The surface this nanobody covers is built from helices, with hydrophobic side chains lying among charged and polar ones. It belongs to a YlbF family regulator from a Gemmatimonadota bacterium, and the sequence used may be just one domain of that protein.

Target: MSALLNMAKDLGGALARTDEYQALRRAIRAADEDEDLTRLRQEMDGLEGRVSEALRAGQEPEEALAEQYNDTFGRLQTNASYQRLVAAQSNFDKVLMRVNETITRGLEEGGESRIILPS

Starting nanobody: EVQLVESGGGLVQPGGSLRLSCAASGRTSSILAMGWFRQAPGKGRELVASIYSGNNDTYYPDSVEGRFTISRDNAKRMVYLQMNSLRAEDTAVYYCAAKVSPYGLLRYDYWGQGTQVTVSS

Predicted structure:
């Protein structure tokens, strides 16, 4: 049990040293510090509240509200800090997926070596 | 604050195709990534596709690459999973999930109830 936990901690350390993880940490910090992104998120929160209110009342949002929503959403999606955050998260998640696949392969191989099945 | 509802599951023959849909509602502008996960009986949940907001970057594990395609329609707040060349081992409950927090490893913060996909002769 403690040997497995030590191996897991070592893996965490190795992951933390990857370029992908370091880029993710920088992207999180940059997004947190981006005042324009913060303003866009606040504006989106207000617009989403108004859209939800209309839908709960059984109504479609007014055309002007729908246009504001789509415009602000587009500006959020193209914000540089947001894009860097999304890309960094994607890149680190790919590293994690490869690690996960490797662990799965190890489990399968370990099970096969202890179990002999007729073909 | 984000609600996800899957649909499109069913019974299909090996080699067949199926398209899953996920309707998102609530504070969907906070979503960084959408993913499809599956869970076969007695196994853990496995990511089978993800798509990232803003840049449409996608990821597929080797087990489904070339057979599964994730896509989204932002106007309809929908995410889709096109599953082709289905195999018996694809049988599972499929879940739509949303990531809103940048902190977790592979954790997704919001989950749907799941839709059953069964691949059988």
């Amino acid at each position: 049990m403690s040997a497995l936990l030590n191996m897991a901690k070592d893996l965490g350390g190795a992951l933390a040293r990857t370029d992908e993880y370091q880029a993710l940490r920088r992207a999180i910090r940059a997004a947190d510090e981006d005042e324009d992104l913060t303003r866009l998120r606040q504006e989106m929160d207000g617009l989403e509240g108004r859209v939800s209110e209309a839908l709960r009342a059984g109504q479609e949002p007014e055309e002007a509200l729908a246009e504001q929503y789509n415009d602000t959403f587009g500006r959020l999606q193209t914000n540089a800090s947001y894009q860097r955050l999304v890309a960094a998260q994607s890149n680190f998640d790919k590293v994690l997926m490869r690690v996960n696949e490797t662990i799965t392969r190890g489990l399968e191989e370990g099970g096969e070596s202890r179990i002999i099945l007729p073909s | 604050e984000v609600q996800l509802v899957e649909s499109g599951g069913g019974l299909v023959q090996p080699g067949g195709s199926l398209r899953l849909s996920c309707a998102a509602s609530g504070r969907t502008s906070s979503i960084l990534a959408m993913g499809w996960f599956r869970q076969a009986p007695g196994k853990g949940r496995e990511l089978v596709a993800s798509i990232y907001s803003g840049n449409n970057d996608t990821y597929y594990p080797d087990s489904v690459e070339g057979r599964f395609t994730i896509s989204r329609d932002n106007a309809k707040r929908m995410v889709y999973l096109q599953m082709n060349s289905l195999r018996a081992e694809d049988t599972a409950v499929y879940y739509c999930a949303a990531k809103v927090s940048p902190y977790g490893l592979l954790r997704y913060d919001y989950w749907g109830q799941g839709t059953q996909v069964t691949v059988s002769s």

All structures and outcomes here are computed rather than measured, so real binding may differ. Residues are numbered sequentially along each chain, not by an antibody scheme.

At the outset, the binder's CDR1 loop lies against target Met44 and Asp45, CDR2 follows the helical stretch from target Gln89 to Glu101, and CDR3 reaches target Ile28, Asp93 and Leu96. Each round edits the reference, meaning the best design so far, and is judged against it.

Round 1 changes Ser30 to Arg in CDR1, for a predicted gain. The serine has no lasting contact, whereas the longer arginine forms a salt bridge with target Asp45. It also lies against target Arg41, but the bridge apparently outweighs the repulsion between like charges. Arg30 joins the reference.

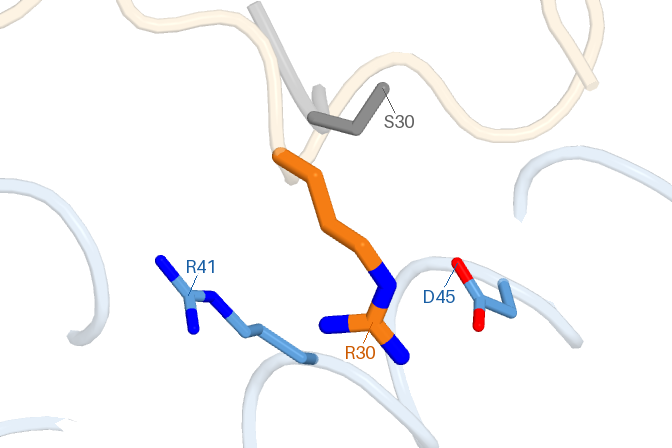
Binder Ser30 to Arg near target Arg41 and Asp45, with the old side chain gray, the new one orange and target residues blue. Each close-up shows one of several predicted models, with close polar atoms joined by dashes; the text follows the consensus of the predictions, so the two can differ.

Round 2 changes Ser29 to Leu in CDR1 and is predicted to impair binding severely. The serine rests against target Met44, while the leucine variant cannot be placed reliably on the target. A nearby methionine might seem to invite a hydrophobic partner, but there may be no room for one. Ser29 stays.

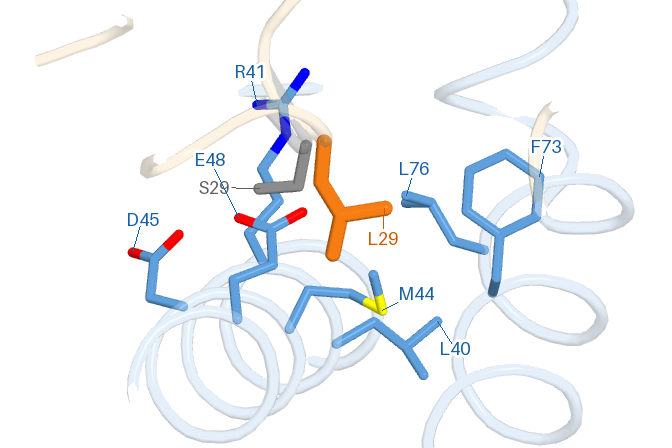
Binder Ser29 to Leu, overlaid on the reference pose, near target Met44, Glu48 and Phe73.

Round 3, Tyr103 to Gly in CDR3, comes out ahead in the prediction. The tyrosine leans on target Tyr21, Arg25 and Ile28. Glycine gives up those contacts and makes a backbone hydrogen bond to target Gln89, perhaps because a flexible residue without a side chain lets the loop settle closer. Gly103 is carried forward.

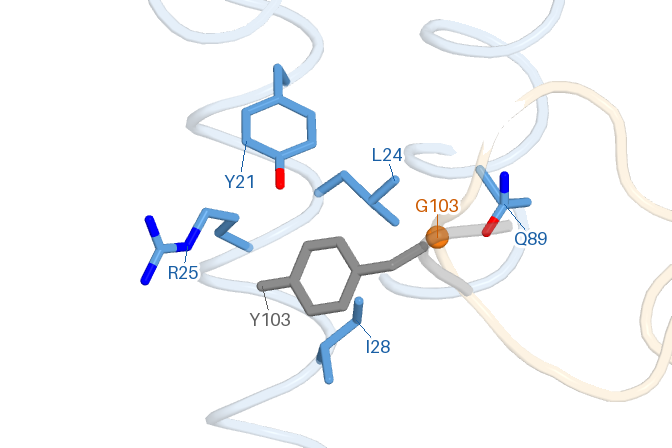
Binder Tyr103 to Gly, with target Tyr21, Arg25, Ile28 and Gln89.

Round 4 changes Tyr52 to Leu in CDR2, a large predicted loss. The tyrosine spreads over target Val86, Gln89, Ser90 and Asp93 and hydrogen bonds to that aspartate. Leucine has neither the broad ring nor the hydroxyl, which may be why no dependable binding arrangement emerges. Tyr52 remains.

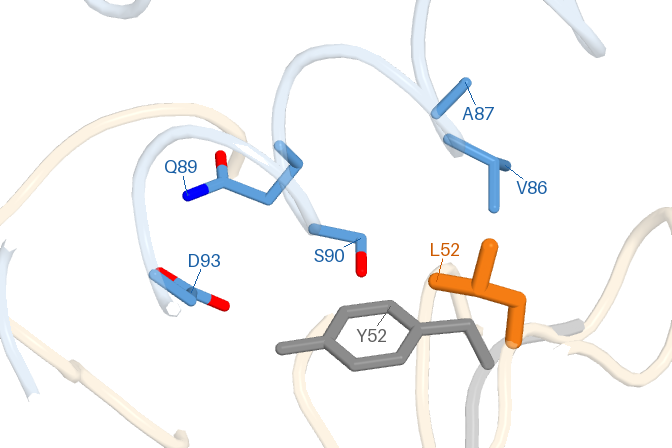
Binder Tyr52 to Leu, with target Val86, Gln89, Ser90 and Asp93.

In round 5, Tyr59 to Thr in CDR2 is predicted to be neutral. Threonine still touches target Met97 but lacks the tyrosine's hydrogen bond to target Glu101, and binder Leu106 loses contact with Met97. Both lost interactions seem dispensable. The reference is unchanged.

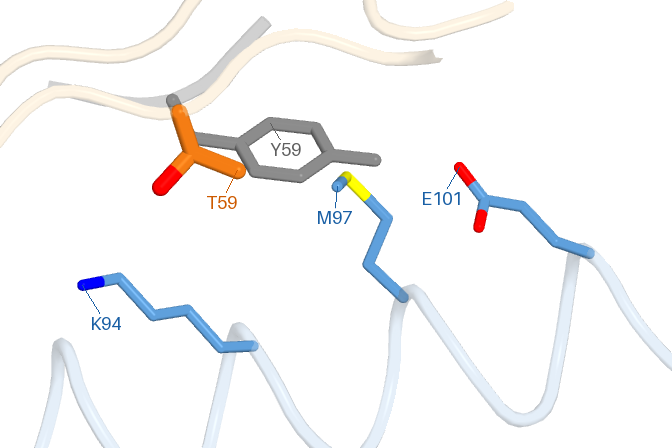
Binder Tyr59 to Thr, with target Lys94, Met97 and Glu101.

Round 6 combines Gly54 to Pro in CDR2 with Lys99 to Arg in CDR3, and the pair is predicted to stabilize the complex. Where glycine only grazes target Gln77 and Tyr82, the proline ring sits against both and against Val86, and may also stiffen the loop. Arginine keeps the lysine's contact with target Gln89 and its salt bridge to Asp93.

Elsewhere, binder Ser53 gains a hydrogen bond to target Gln77. Binder Arg27 trades its salt bridge with target Asp45 for a hydrogen bond to that residue's backbone and a contact with Glu48. The new packing is suggestive, but neither edit can be credited alone. Both enter the reference.

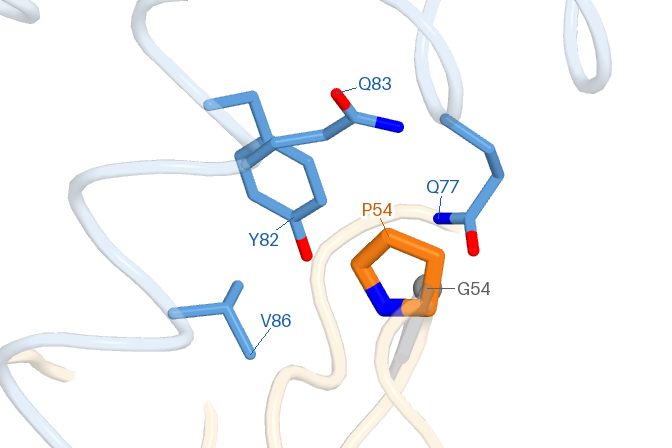
Binder Gly54 to Pro, with target Gln77, Tyr82, Gln83 and Val86.

Round 7, Thr58 to Asn in CDR2, leaves the prediction about level. Either side chain merely brushes target Lys94, so this polar swap probably has little to act on. Thr58 is retained.

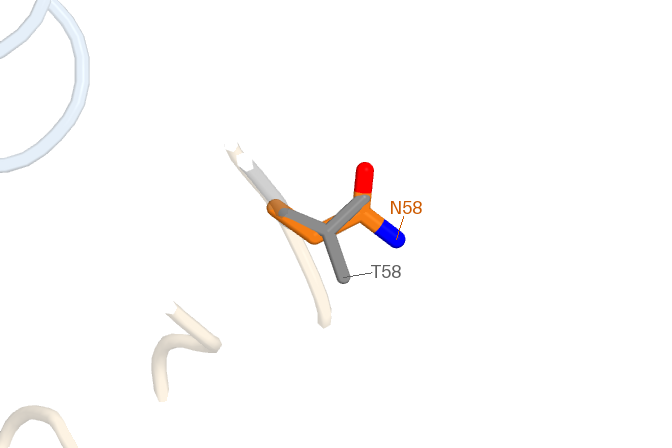
Binder Thr58 to Asn, with no target residue near enough to draw.

Round 8 tries Tyr52 to Leu on the updated reference, and it comes out far behind in the prediction. This time the leucine can be placed: it touches target Gln89 and Ser90 but loses Val86 and Asp93, hydrogen bond included. Binder Ser53 also loses its bond to target Gln77, although binder Arg27 regains its salt bridge to Asp45. The same result in two backgrounds suggests that Tyr52 is an anchor, and it stays.

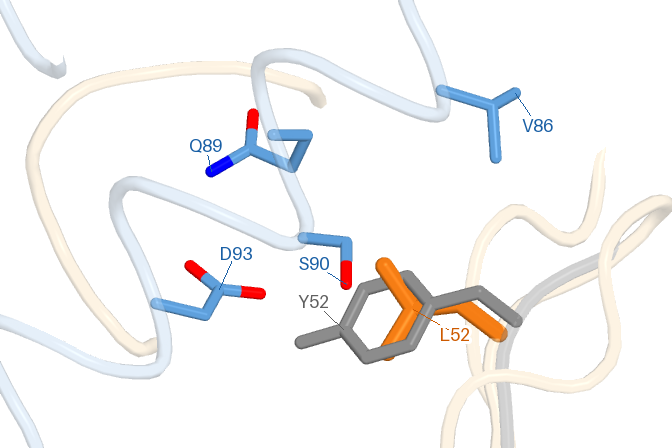
Binder Tyr52 to Leu, beside target Val86, Gln89, Ser90 and Asp93.

Round 9 changes Ile31 to Val in CDR1, with no clear predicted effect. Both residues only skim target Tyr82, so the extra carbon of isoleucine seems to contribute little. The edit is not adopted.

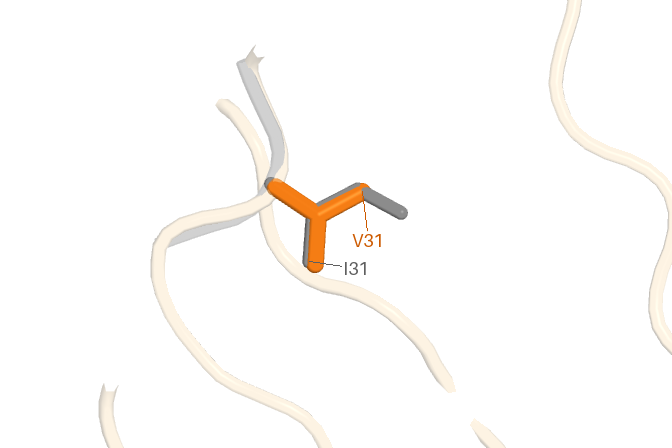
Binder Ile31 to Val, with no target residue close enough to show.

Round 10 pairs Ser53 to Pro in CDR2 with Arg99 to Asn in CDR3 and is predicted to be strongly deleterious. Proline has no hydroxyl to bond with target Gln77, and the short, neutral asparagine cannot form the salt bridge to target Asp93. In CDR1, Arg27 loses its hold on target Asp45 and Glu48, and Ser29 its backbone bond to Glu48, while Ile31 gains a backbone bond to target Tyr82. Either edit or both could be responsible, and neither is kept.

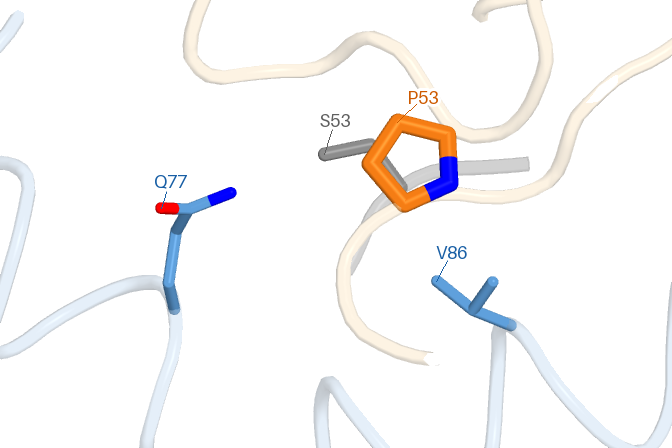
Binder Ser53 to Pro, with target Gln77 and Val86.

Round 11 changes Arg99 to Ser alone, a predicted loss. Arginine lies along target Gln89 and pairs with Asp93, whereas serine holds no steady contact. Nearby, binder Leu105 gains contact with target Leu96 as binder Leu106 leaves Met97. The acidic Asp93 appears to favor a long, positive partner, so Arg99 remains.

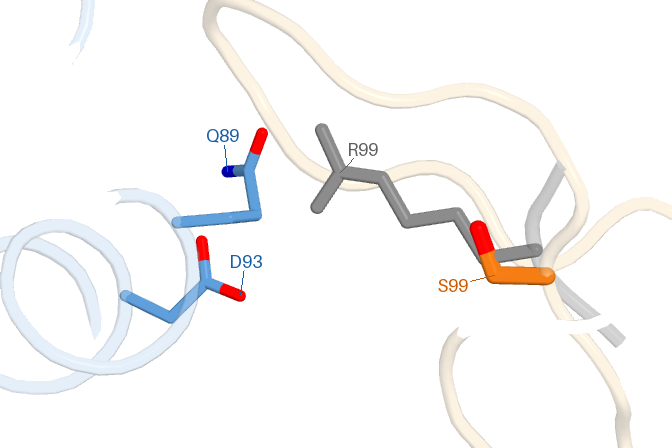
Binder Arg99 to Ser, with target Gln89 and Asp93.

In round 12, Asn55 to Leu in CDR2 is predicted to make little difference. The asparagine lightly touches target Val86, Ala87 and Ser90. Leucine settles against Gln83 and Ala87, and binder Ile31 gains a backbone bond to target Tyr82. The contacts do not explain why these additions bring no benefit. Asn55 stays.

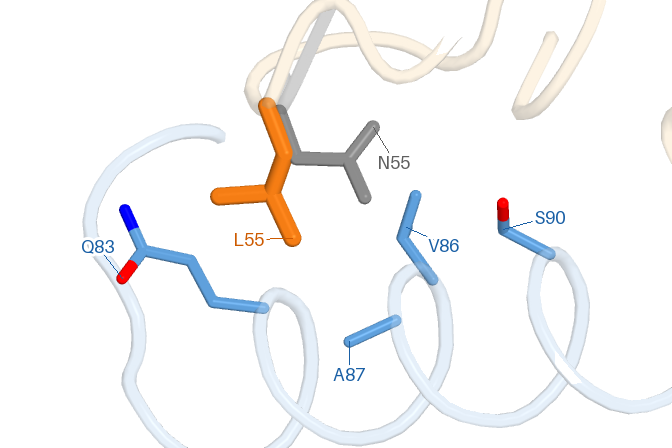
Binder Asn55 to Leu, with target Gln83, Val86, Ala87 and Ser90.

Round 13, Tyr59 to Val, comes out about even in the prediction. Valine meets target Lys94 and Met97 but cannot hydrogen bond to Glu101. Binder Pro61 picks up target Met97 as binder Leu106 loses it, and the backbone of binder Asp62 bonds to Glu101, so the changes may offset one another. The reference keeps Tyr59.

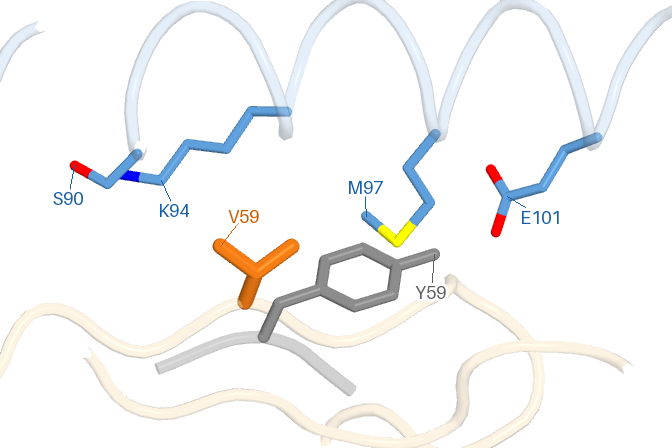
Binder Tyr59 to Val, with target Ser90, Lys94, Met97 and Glu101.

Round 14 changes Gly26 to Asn in CDR1 and is predicted to destabilize the complex greatly. Glycine has only a glancing contact with target Glu48, asparagine has no lasting one, and binder Arg27 slips away from Glu48. These small changes hardly account for the outcome, but the loop may need a backbone shape that glycine adopts most easily. The edit is dropped.

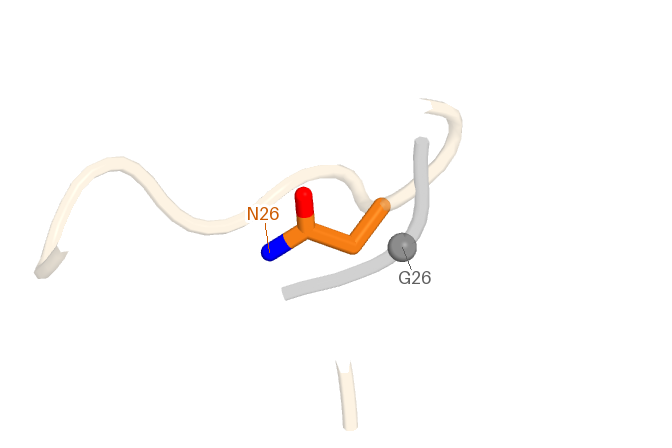
Binder Gly26 to Asn, with the reference overlaid on the new pose and no target residue near enough to draw.

Round 15, Gly26 to Ala, gives a large predicted loss. The faint contact with target Glu48 gives way to no steady contact, and binder Arg27 loses its bond to the backbone of target Asp45. That even a methyl group is so costly supports a role for glycine in shaping the loop. Gly26 remains.

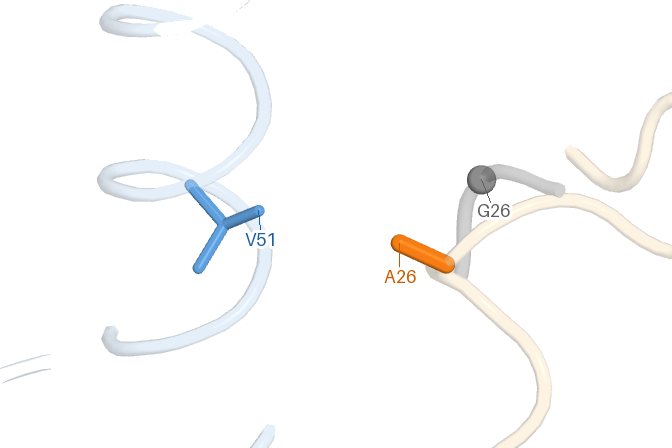
Binder Gly26 to Ala near target Val51, with the reference overlaid on the new pose.

Round 16 combines Ser53 to Thr in CDR2 with Leu105 to Phe in CDR3 and is predicted to impair binding sharply. The leucine scarcely reaches target Leu96, while phenylalanine covers Leu96, Val99, Asn100 and Ile103, and binder Tyr59 gains contact with target Lys94. Threonine, however, loses the serine's bond to target Gln77. CDR1 also loosens, with Arg27 leaving target Glu48, Ser29 leaving Phe73 and Arg30 moving its charge away from Arg41. The added hydrophobic contact may fail to repay the lost interactions, or the ring may itself displace the binder. The two effects cannot be separated, and both edits are discarded.

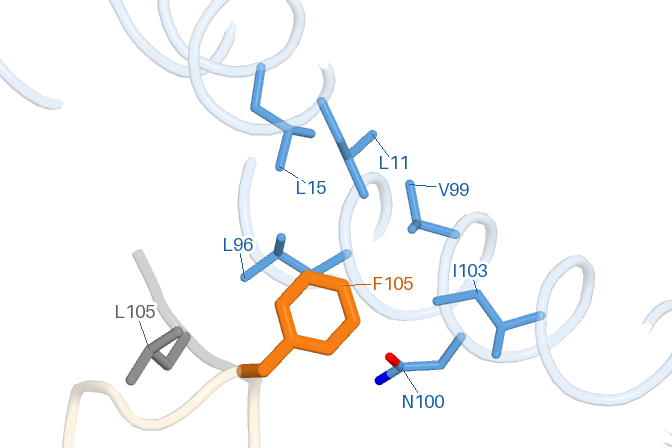
Binder Leu105 to Phe, with target Leu96, Val99, Asn100 and Ile103.

Round 17 makes two CDR2 edits, Asn55 to Leu and Asp57 to Gln, which together are predicted to be neutral. Leucine replaces the asparagine's light contacts with a firmer one to target Gln83. Glutamine still touches target Ser90 but lacks the aspartate's hydrogen bond to it and the salt bridge to target Lys94. Since Leu55 alone is also neutral, those polar links seem not to be essential. The reference stands.

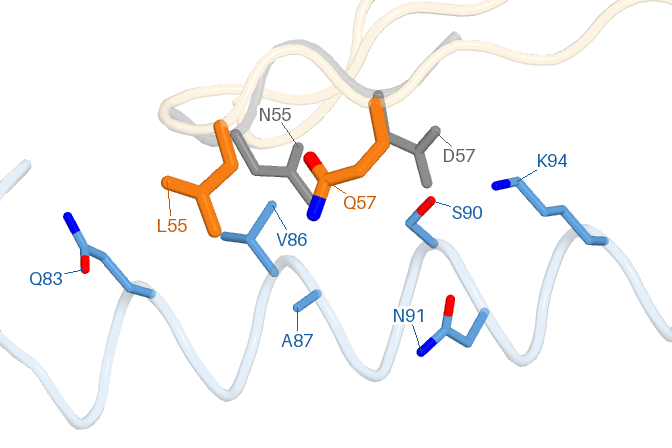
Binder Asn55 to Leu and Asp57 to Gln, with target Gln83, Ala87, Ser90 and Lys94.

The best design overall is the reference from round 6, carrying Ser30 to Arg, Gly54 to Pro, Lys99 to Arg and Tyr103 to Gly. It comes out far ahead of the start in the prediction, and its interface is modelled with confidence.

Final nanobody: EVQLVESGGGLVQPGGSLRLSCAASGRTSRILAMGWFRQAPGKGRELVASIYSPNNDTYYPDSVEGRFTISRDNAKRMVYLQMNSLRAEDTAVYYCAARVSPGGLLRYDYWGQGTQVTVSS

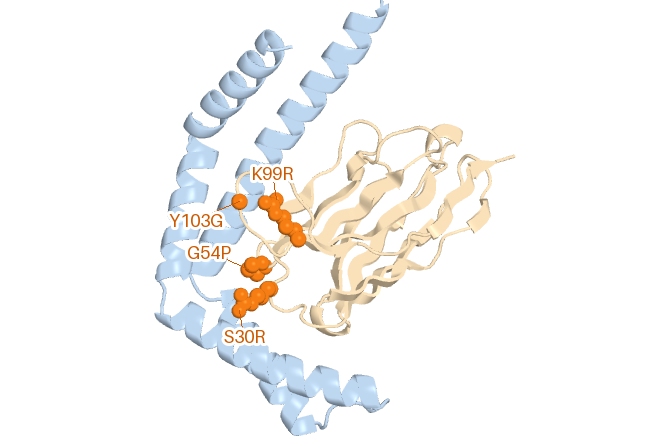
The whole final complex, with the target pale blue, the binder pale orange and side chains that differ from the start as orange spheres.

Against this target, the predictions favor a binder that engages target Gln89 and Asp93 from several sides: a tyrosine at binder position 52, a long, positive side chain at 99, and a glycine at 103 that bonds through its backbone. In CDR1 they favor arginine at 30 to pair with target Asp45, a small serine at 29 beside target Met44, Glu48 and Phe73, and glycine at 26. Binder Ser53 and Pro54 appear to suit the patch around target Gln77, though both positions are tested only in paired edits.

Binder positions 31, 55, 57, 58 and 59 tolerate the substitutions tried without a predicted gain. The changes the predictions disfavor are adding a side chain at 26, placing leucine at 29 or 52, and putting a short, neutral residue at 99. Extra hydrophobic contact is no assurance of better predicted binding, especially when existing contacts in CDR1 and CDR2 are lost along with it.